Interviewer: How does a binder cover a surface where greasy and aromatic side chains lie among charged ones? That is the problem posed by this winged helix-turn-helix domain-containing protein from Prevotellaceae.

The target sequence is: MTEKRTKATTTTARKAAPRKTAAKKAVKAVELTWANAGSKAGDVYQALAAAQGPLTVAEIAKNENISEDEVLVGIGWLFKEGKIKDEDGKVTLA

The starting two-helix minibinder is: NSKAAFIEFLEDQMEEARENMSGLIDLIAETKSKILRKAGKKSLAKLAEYYASLEKILEKVEQ

Modelled complex:
């Protein structure tokens, strides 16, 4: 199927007028980008729960096979939710 | 109508994002933890990016 039909769009009555369904798809795509940050929070939470003690950013990244930047995003999400605390320069569940 | 309902939906999502950003900003300012402050700023940047994306969608809907 070599079509670019999703854009059939190019040729026809699919005018540029936004439709409720199309606009809702655009918002969902943006929400999925933000949901990715929440997914990293889940990864961090799992690592801390399994360790049952404080971990460094590097340890969490290794345990979950994600980058340290992604770990920091996840930690920040848990921080916003009040689920994480600092323990001597490491993080643990609050 | 559906356009007005969609605009209201976007504005509701943007308001929720603003509230989350405001709460996170306060937590960043209050914490003495270097790691939590750094992590909080990273999440704040992602949330701000999300908010800006919703703004662009709203602008296109309103022309």

Designer: It has to bury nonpolar surface without stranding charges away from water. Every structure and outcome here comes from computation, not from measurement.

Interviewer: What does changing the binder's Ala39 to Thr do?

Designer: Ala39, in the second helix, rests against the target's Leu72 and Ile75. Predicted binding is far weaker with threonine, and the mutant has no reliable placement. There is probably little room for a branched side chain.

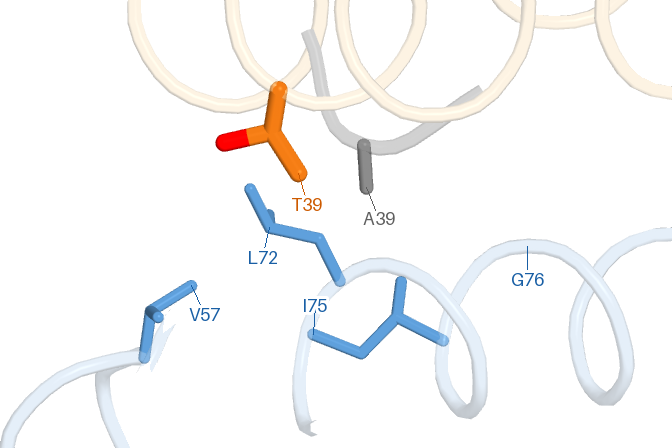
Ala39 to Thr, with the old side chain gray, the new one orange, and target Val57, Leu72, Ile75 and Gly76 blue. The close-ups each come from a single predicted structure, whose polar contacts are dashed; only those that persist from model to model count as bonds in the text.

Interviewer: And Leu36 to Tyr?

Designer: Leu36, a turn earlier, lies against target Phe79, Lys85 and Asp86. The substitution greatly weakens predicted binding. No convincing complex emerges, perhaps because the ring fits poorly in leucine's place.

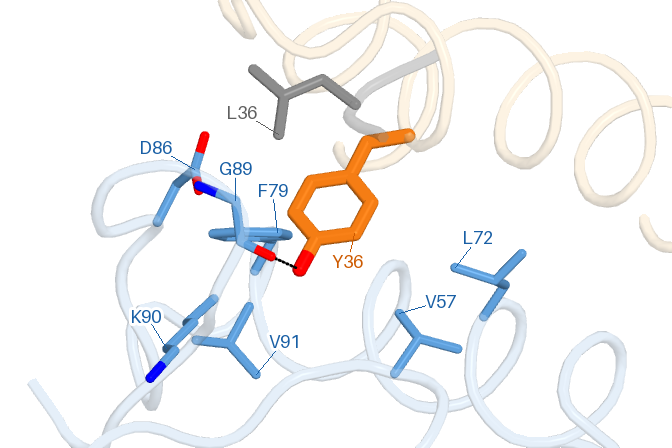
Leu36 to Tyr, with target Phe79, Asp86 and Val91.

Interviewer: What about Lys46 to Tyr?

Designer: This second-helix lysine touches target Trp34 and Val73. Predicted binding is essentially unchanged, so the starting design remains the running best. Tyrosine keeps both contacts and adds target Thr33, but the binder shifts and its Tyr50 leaves target Glu31. Gain and loss may cancel.

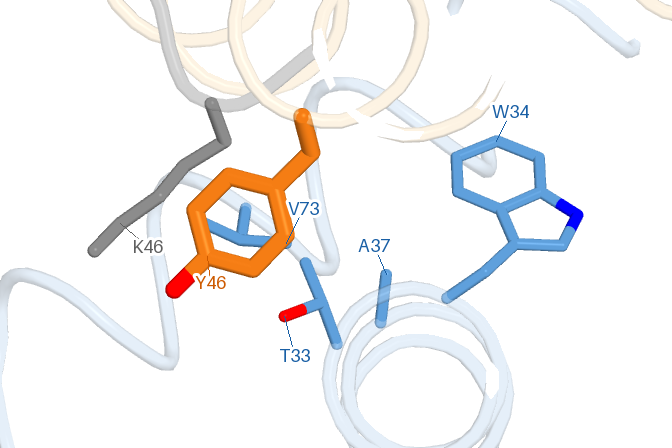
Lys46 to Tyr, with target Thr33, Trp34 and Val73.

Interviewer: Ser33 to Lys together with Leu36 to Glu?

Designer: Ser33, in the binder's loop, hydrogen-bonds to target Asp86, which Leu36 also touches. Predicted binding becomes much weaker, with no dependable pose. Losing that bond or placing an acid near Asp86 could each be responsible.

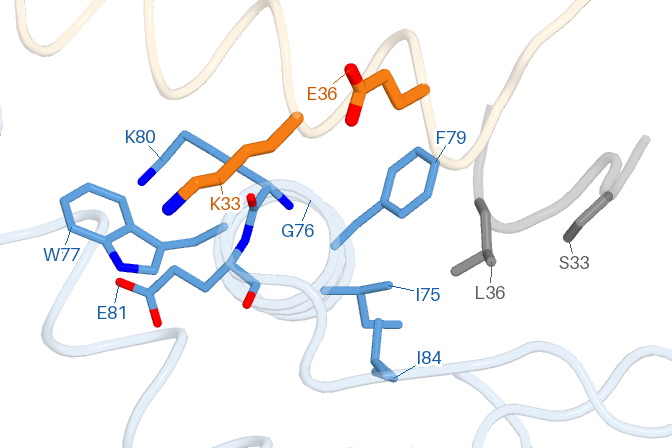
Ser33 to Lys and Leu36 to Glu, overlaid on the earlier pose, with target Phe79, Lys80 and Ile84.

Interviewer: How does Thr31 to Trp fare?

Designer: This loop threonine leans on target Phe79. Tryptophan gives far weaker predicted binding and leaves the placement uncertain. Its double ring may be too bulky here.

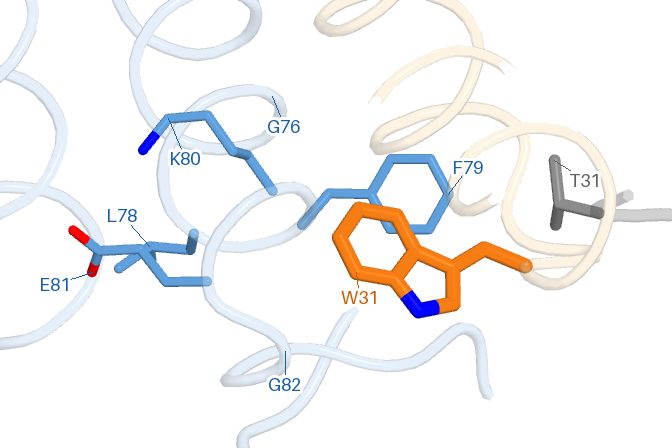
Thr31 to Trp, overlaid on the earlier pose, with target Phe79 and Lys80.

Interviewer: Leu10 to Ile with Ile35 to Gln?

Designer: Leu10, in the first helix, grazes target Val27, while Ile35, in the second, brushes target Val57, Asp86, Gly89 and Val91. Binding is predicted to be much weaker, without a settled pose. A polar amide near the valines may be costly, though the substitutions aren't separated.

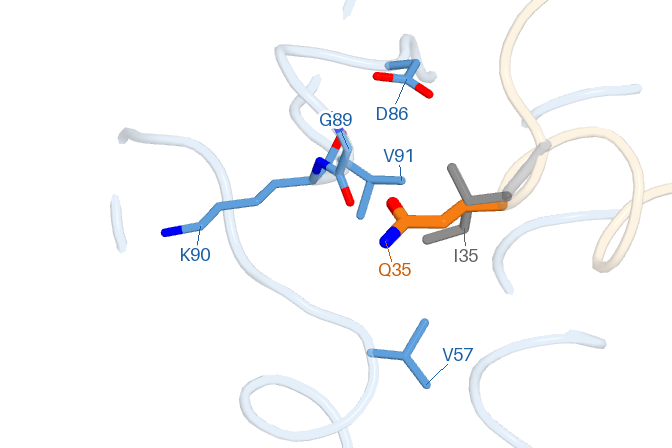
Ile35 to Gln, overlaid on the earlier pose, with target Val57, Asp86 and Val91.

Interviewer: Glu8 to Gln with Gln13 to Asn?

Designer: Both sit in the first helix, where Glu8 has no lasting target contact and Gln13 just reaches target Glu31. Predicted binding is stronger, and this mutant becomes the running best, carrying both substitutions forward. Neither new residue steadily touches the target. Elsewhere, binder Asn20 gains contact with target Lys80, and binder Lys46 loses target Trp34. These contacts don't clearly explain the gain.

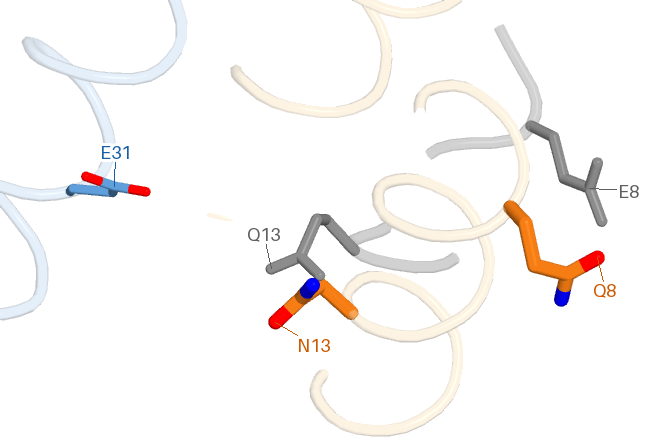
Glu8 to Gln and Gln13 to Asn, with target Glu31.

Interviewer: What happens with Lys3 to Ile and Lys60 to Arg?

Designer: They lie near opposite ends of the binder chain. Lys3 has no regular partner, and Lys60 skims target Arg19. Predicted binding weakens. Ile3 grazes target Lys20, Arg60 still skims Arg19, and binder Lys42 picks up target Val73, none of which accounts for the decline.

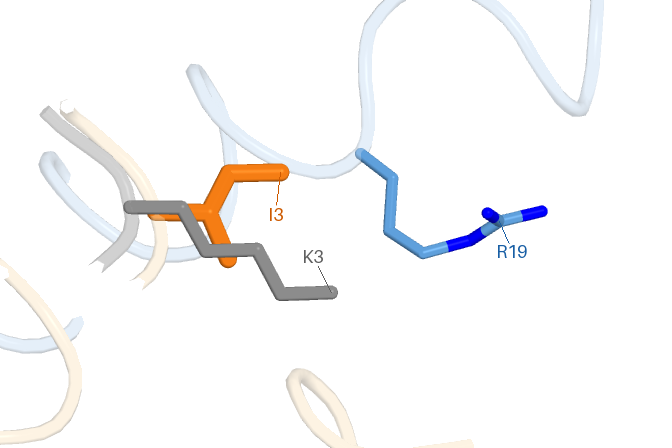
Lys3 to Ile, with target Arg19.

Interviewer: And Lys3 to Glu with Gln63 to Arg?

Designer: Lys3 again lacks a steady contact, and Gln63, at the binder's tip, only brushes target Arg19. The pair makes predicted binding far weaker, with no trustworthy pose. Such faint original contacts offer no explanation.

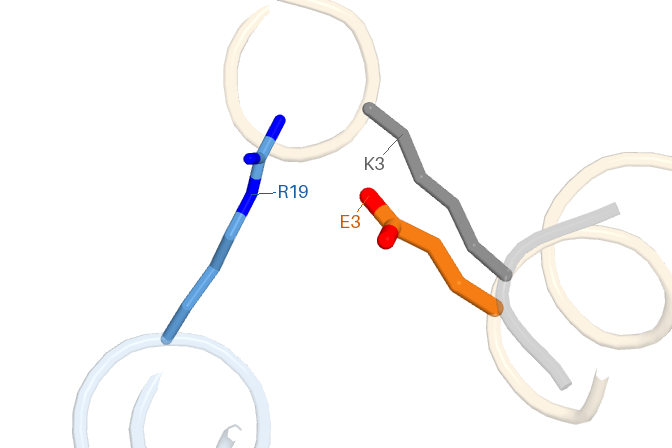
Lys3 to Glu, overlaid on the earlier pose, with target Arg19.

Interviewer: Leu36 to Ala with Lys42 to Pro?

Designer: Leu36 covers the target's Phe79 patch, while Lys42 forms a salt bridge with target Asp69 and touches Leu72. Predicted binding is much weaker, and the complex is unresolved. Alanine offers less packing, and proline removes the charge and may disrupt the second helix; either could suffice.

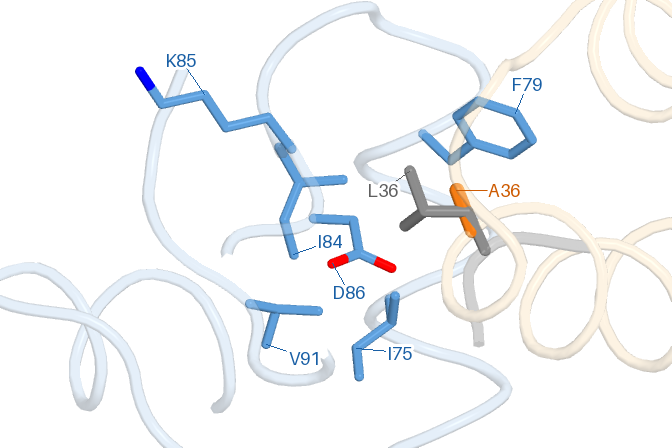
Leu36 to Ala, overlaid on the earlier pose, with target Phe79, Lys85 and Asp86.

Interviewer: What about Ile35 to Asn alone?

Designer: In the running best, Ile35 nestles against target Val57, Asp86 and Val91. Asparagine sharply weakens predicted binding, leaving no reliable pose. The valines seem to need a nonpolar partner, which also fits the earlier glutamine mutant.

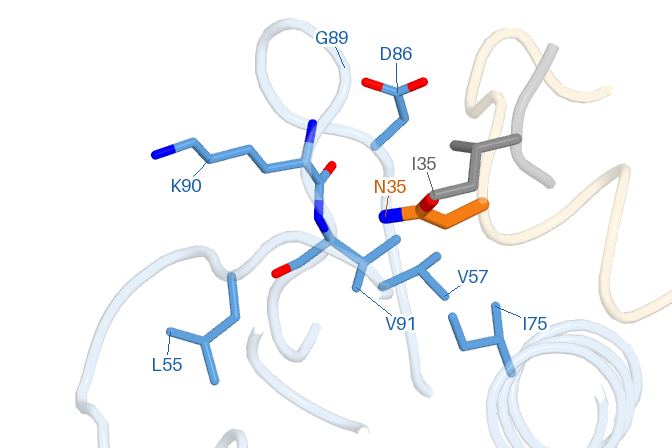
Ile35 to Asn, overlaid on the earlier pose, with target Val57, Asp86 and Val91.

Interviewer: Leu24 to Arg with Leu36 to Arg?

Designer: Leu24, in the first helix, meets target Lys80, and Leu36 meets target Phe79, Lys85 and Asp86. Far weaker binding is predicted, with no clear docking. Positive charges beside the target's lysines may be unwelcome, but neither substitution can be singled out.

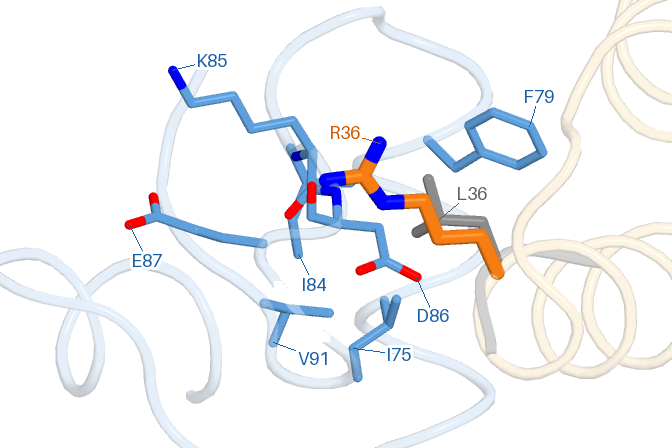
Leu36 to Arg, overlaid on the earlier pose, with target Phe79, Lys85 and Asp86.

Interviewer: Leu27 to Phe with Lys60 to Val?

Designer: Leu27, in the first helix, presses on target Phe79 and Lys80, whereas Lys60 hardly reaches target Arg19. Predicted binding is much weaker and the pose uncertain. The ring may crowd the interface, although both mutants that replace Lys60 lose ground, so that position could matter too.

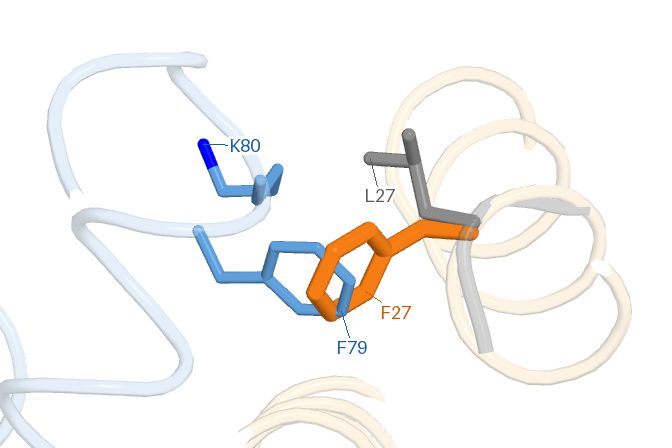
Leu27 to Phe, overlaid on the earlier pose, with target Phe79 and Lys80.

Interviewer: How about Leu47 to Asp with Tyr50 to Phe?

Designer: Both second-helix residues touch target Trp34, and Tyr50 also meets Val30. This mutant has weaker predicted binding. Those contacts persist, and Asp47 adds a salt bridge to target Lys80. However, binder Asn20 leaves Lys80, and binder Ser43 loses its hydrogen bonds to the target backbone. The new bridge apparently doesn't repay the combined changes.

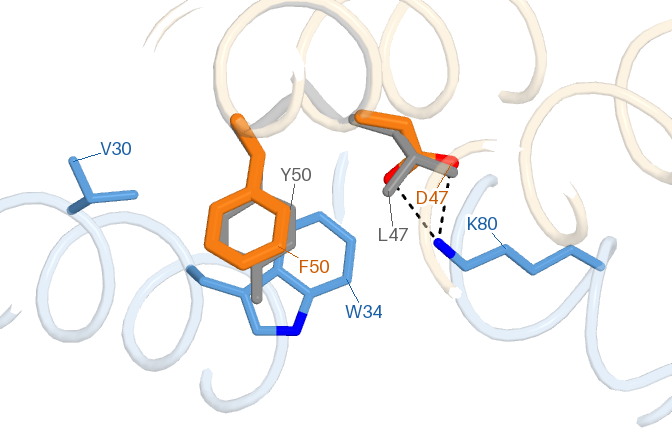
Leu47 to Asp and Tyr50 to Phe, with target Val30, Trp34 and Lys80.

Interviewer: Ala39 to Val?

Designer: Alanine still sits against target Leu72 and Ile75. With valine, predicted binding is far weaker and no pose is convincing. Since valine resembles threonine in shape, size and branching look more important than polarity here.

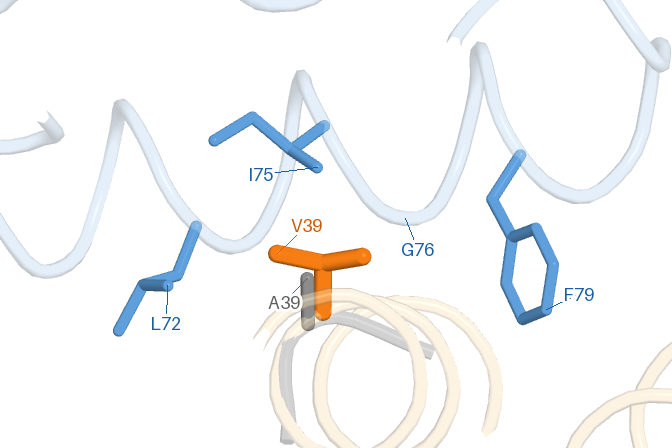
Ala39 to Val, overlaid on the earlier pose, with target Leu72, Ile75 and Gly76.

Interviewer: Leu47 to Pro?

Designer: Leu47 rests on target Trp34. Predicted binding weakens greatly. Proline scarcely reaches that ring, and the binder shifts: its Ser43 loses the hydrogen bond to target Trp77, while its Ser53 and Ile57 leave target Val30 and Val27, respectively. A distorted helix is the likely cause.

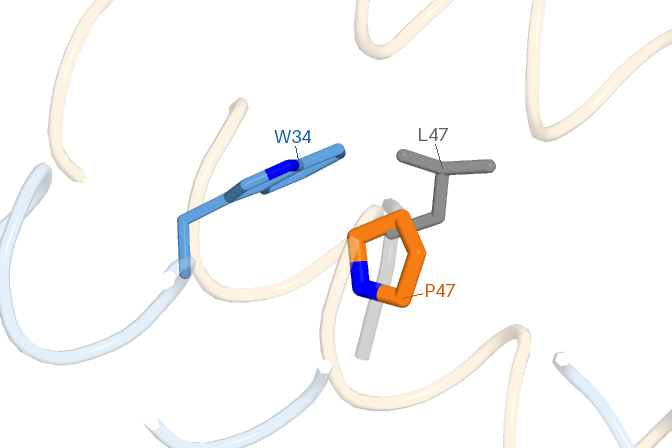
Leu47 to Pro, with target Trp34.

Interviewer: Leu36 to Lys?

Designer: Replacing the leucine against target Phe79, Lys85 and Asp86 again gives much weaker predicted binding, without a dependable pose. Taken with the other mutants here, this suggests a need for a medium-sized aliphatic side chain.

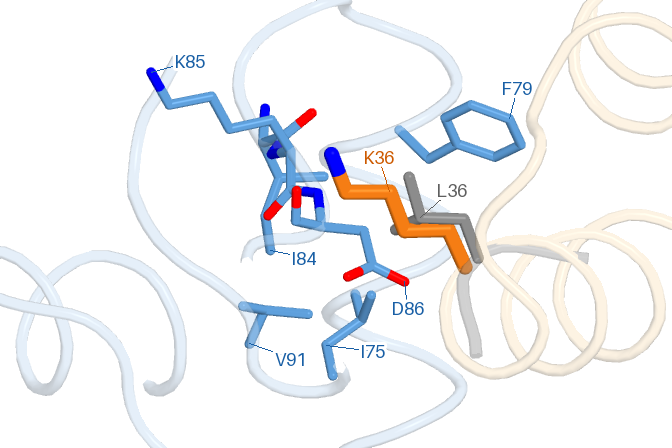
Leu36 to Lys, overlaid on the earlier pose, with target Phe79, Lys85 and Asp86.

Interviewer: Ser43 to Leu?

Designer: Ser43, in the second helix, hydrogen-bonds to the backbone of target Val73 and Trp77 and lies against Gly76. Predicted binding is stronger, making this the running best. Leucine gives up those bonds but contacts target Trp34, Gly76, Trp77 and Lys80, and binder Ile57 gains target Ala23. Burial against the tryptophans probably outweighs the lost bonds.

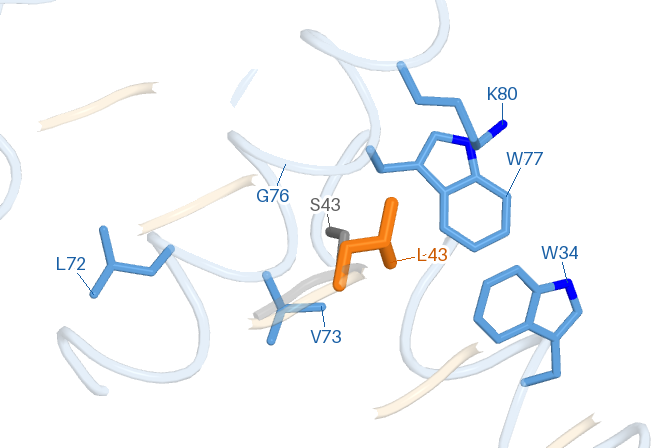
Ser43 to Leu, with target Trp34, Gly76, Trp77 and Lys80.

Interviewer: Which design is best overall?

Designer: The one combining Glu8 to Gln, Gln13 to Asn and Ser43 to Leu. Its predicted binding is far stronger than the starting design's, and its interface is modelled with confidence.

Its sequence is: NSKAAFIQFLEDNMEEARENMSGLIDLIAETKSKILRKAGKKLLAKLAEYYASLEKILEKVEQ

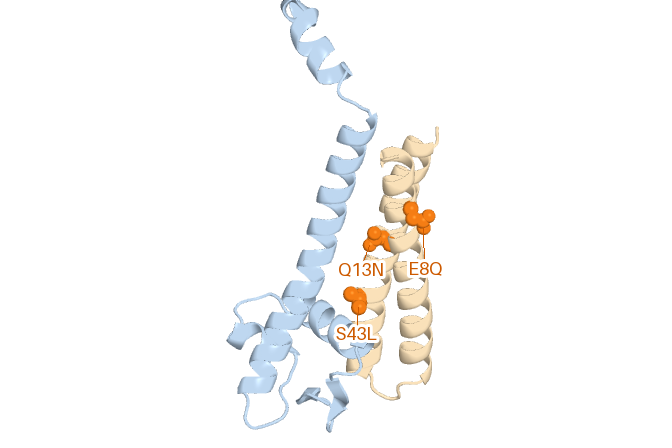
The final complex, with the target pale blue, the binder pale orange, and side chains that differ from the start as orange spheres.

Interviewer: So what does this target want from a binder?

Designer: The predictions favor an unbroken second helix with a closely fitted nonpolar face. That means isoleucine at binder position 35 against target Val57 and Val91, leucine at 36 against Phe79, a small alanine at 39 against Leu72 and Ile75, and leucines at 43 and 47 around Trp34. Binder Leu24, Leu27 and Thr31 cover the target's Phe79 and Lys80 region, while binder Phe6 and Ile57 meet target Ala23 and Val27.

Polar links border this face, joining binder Ser33, Lys42 and Tyr50 to target Asp86, Asp69 and Glu31, respectively, though no mutant isolates their value. The predictions argue against branching at binder position 39, large rings at 31 or 36, polar or charged replacements at 35 and 36, and proline within the second helix.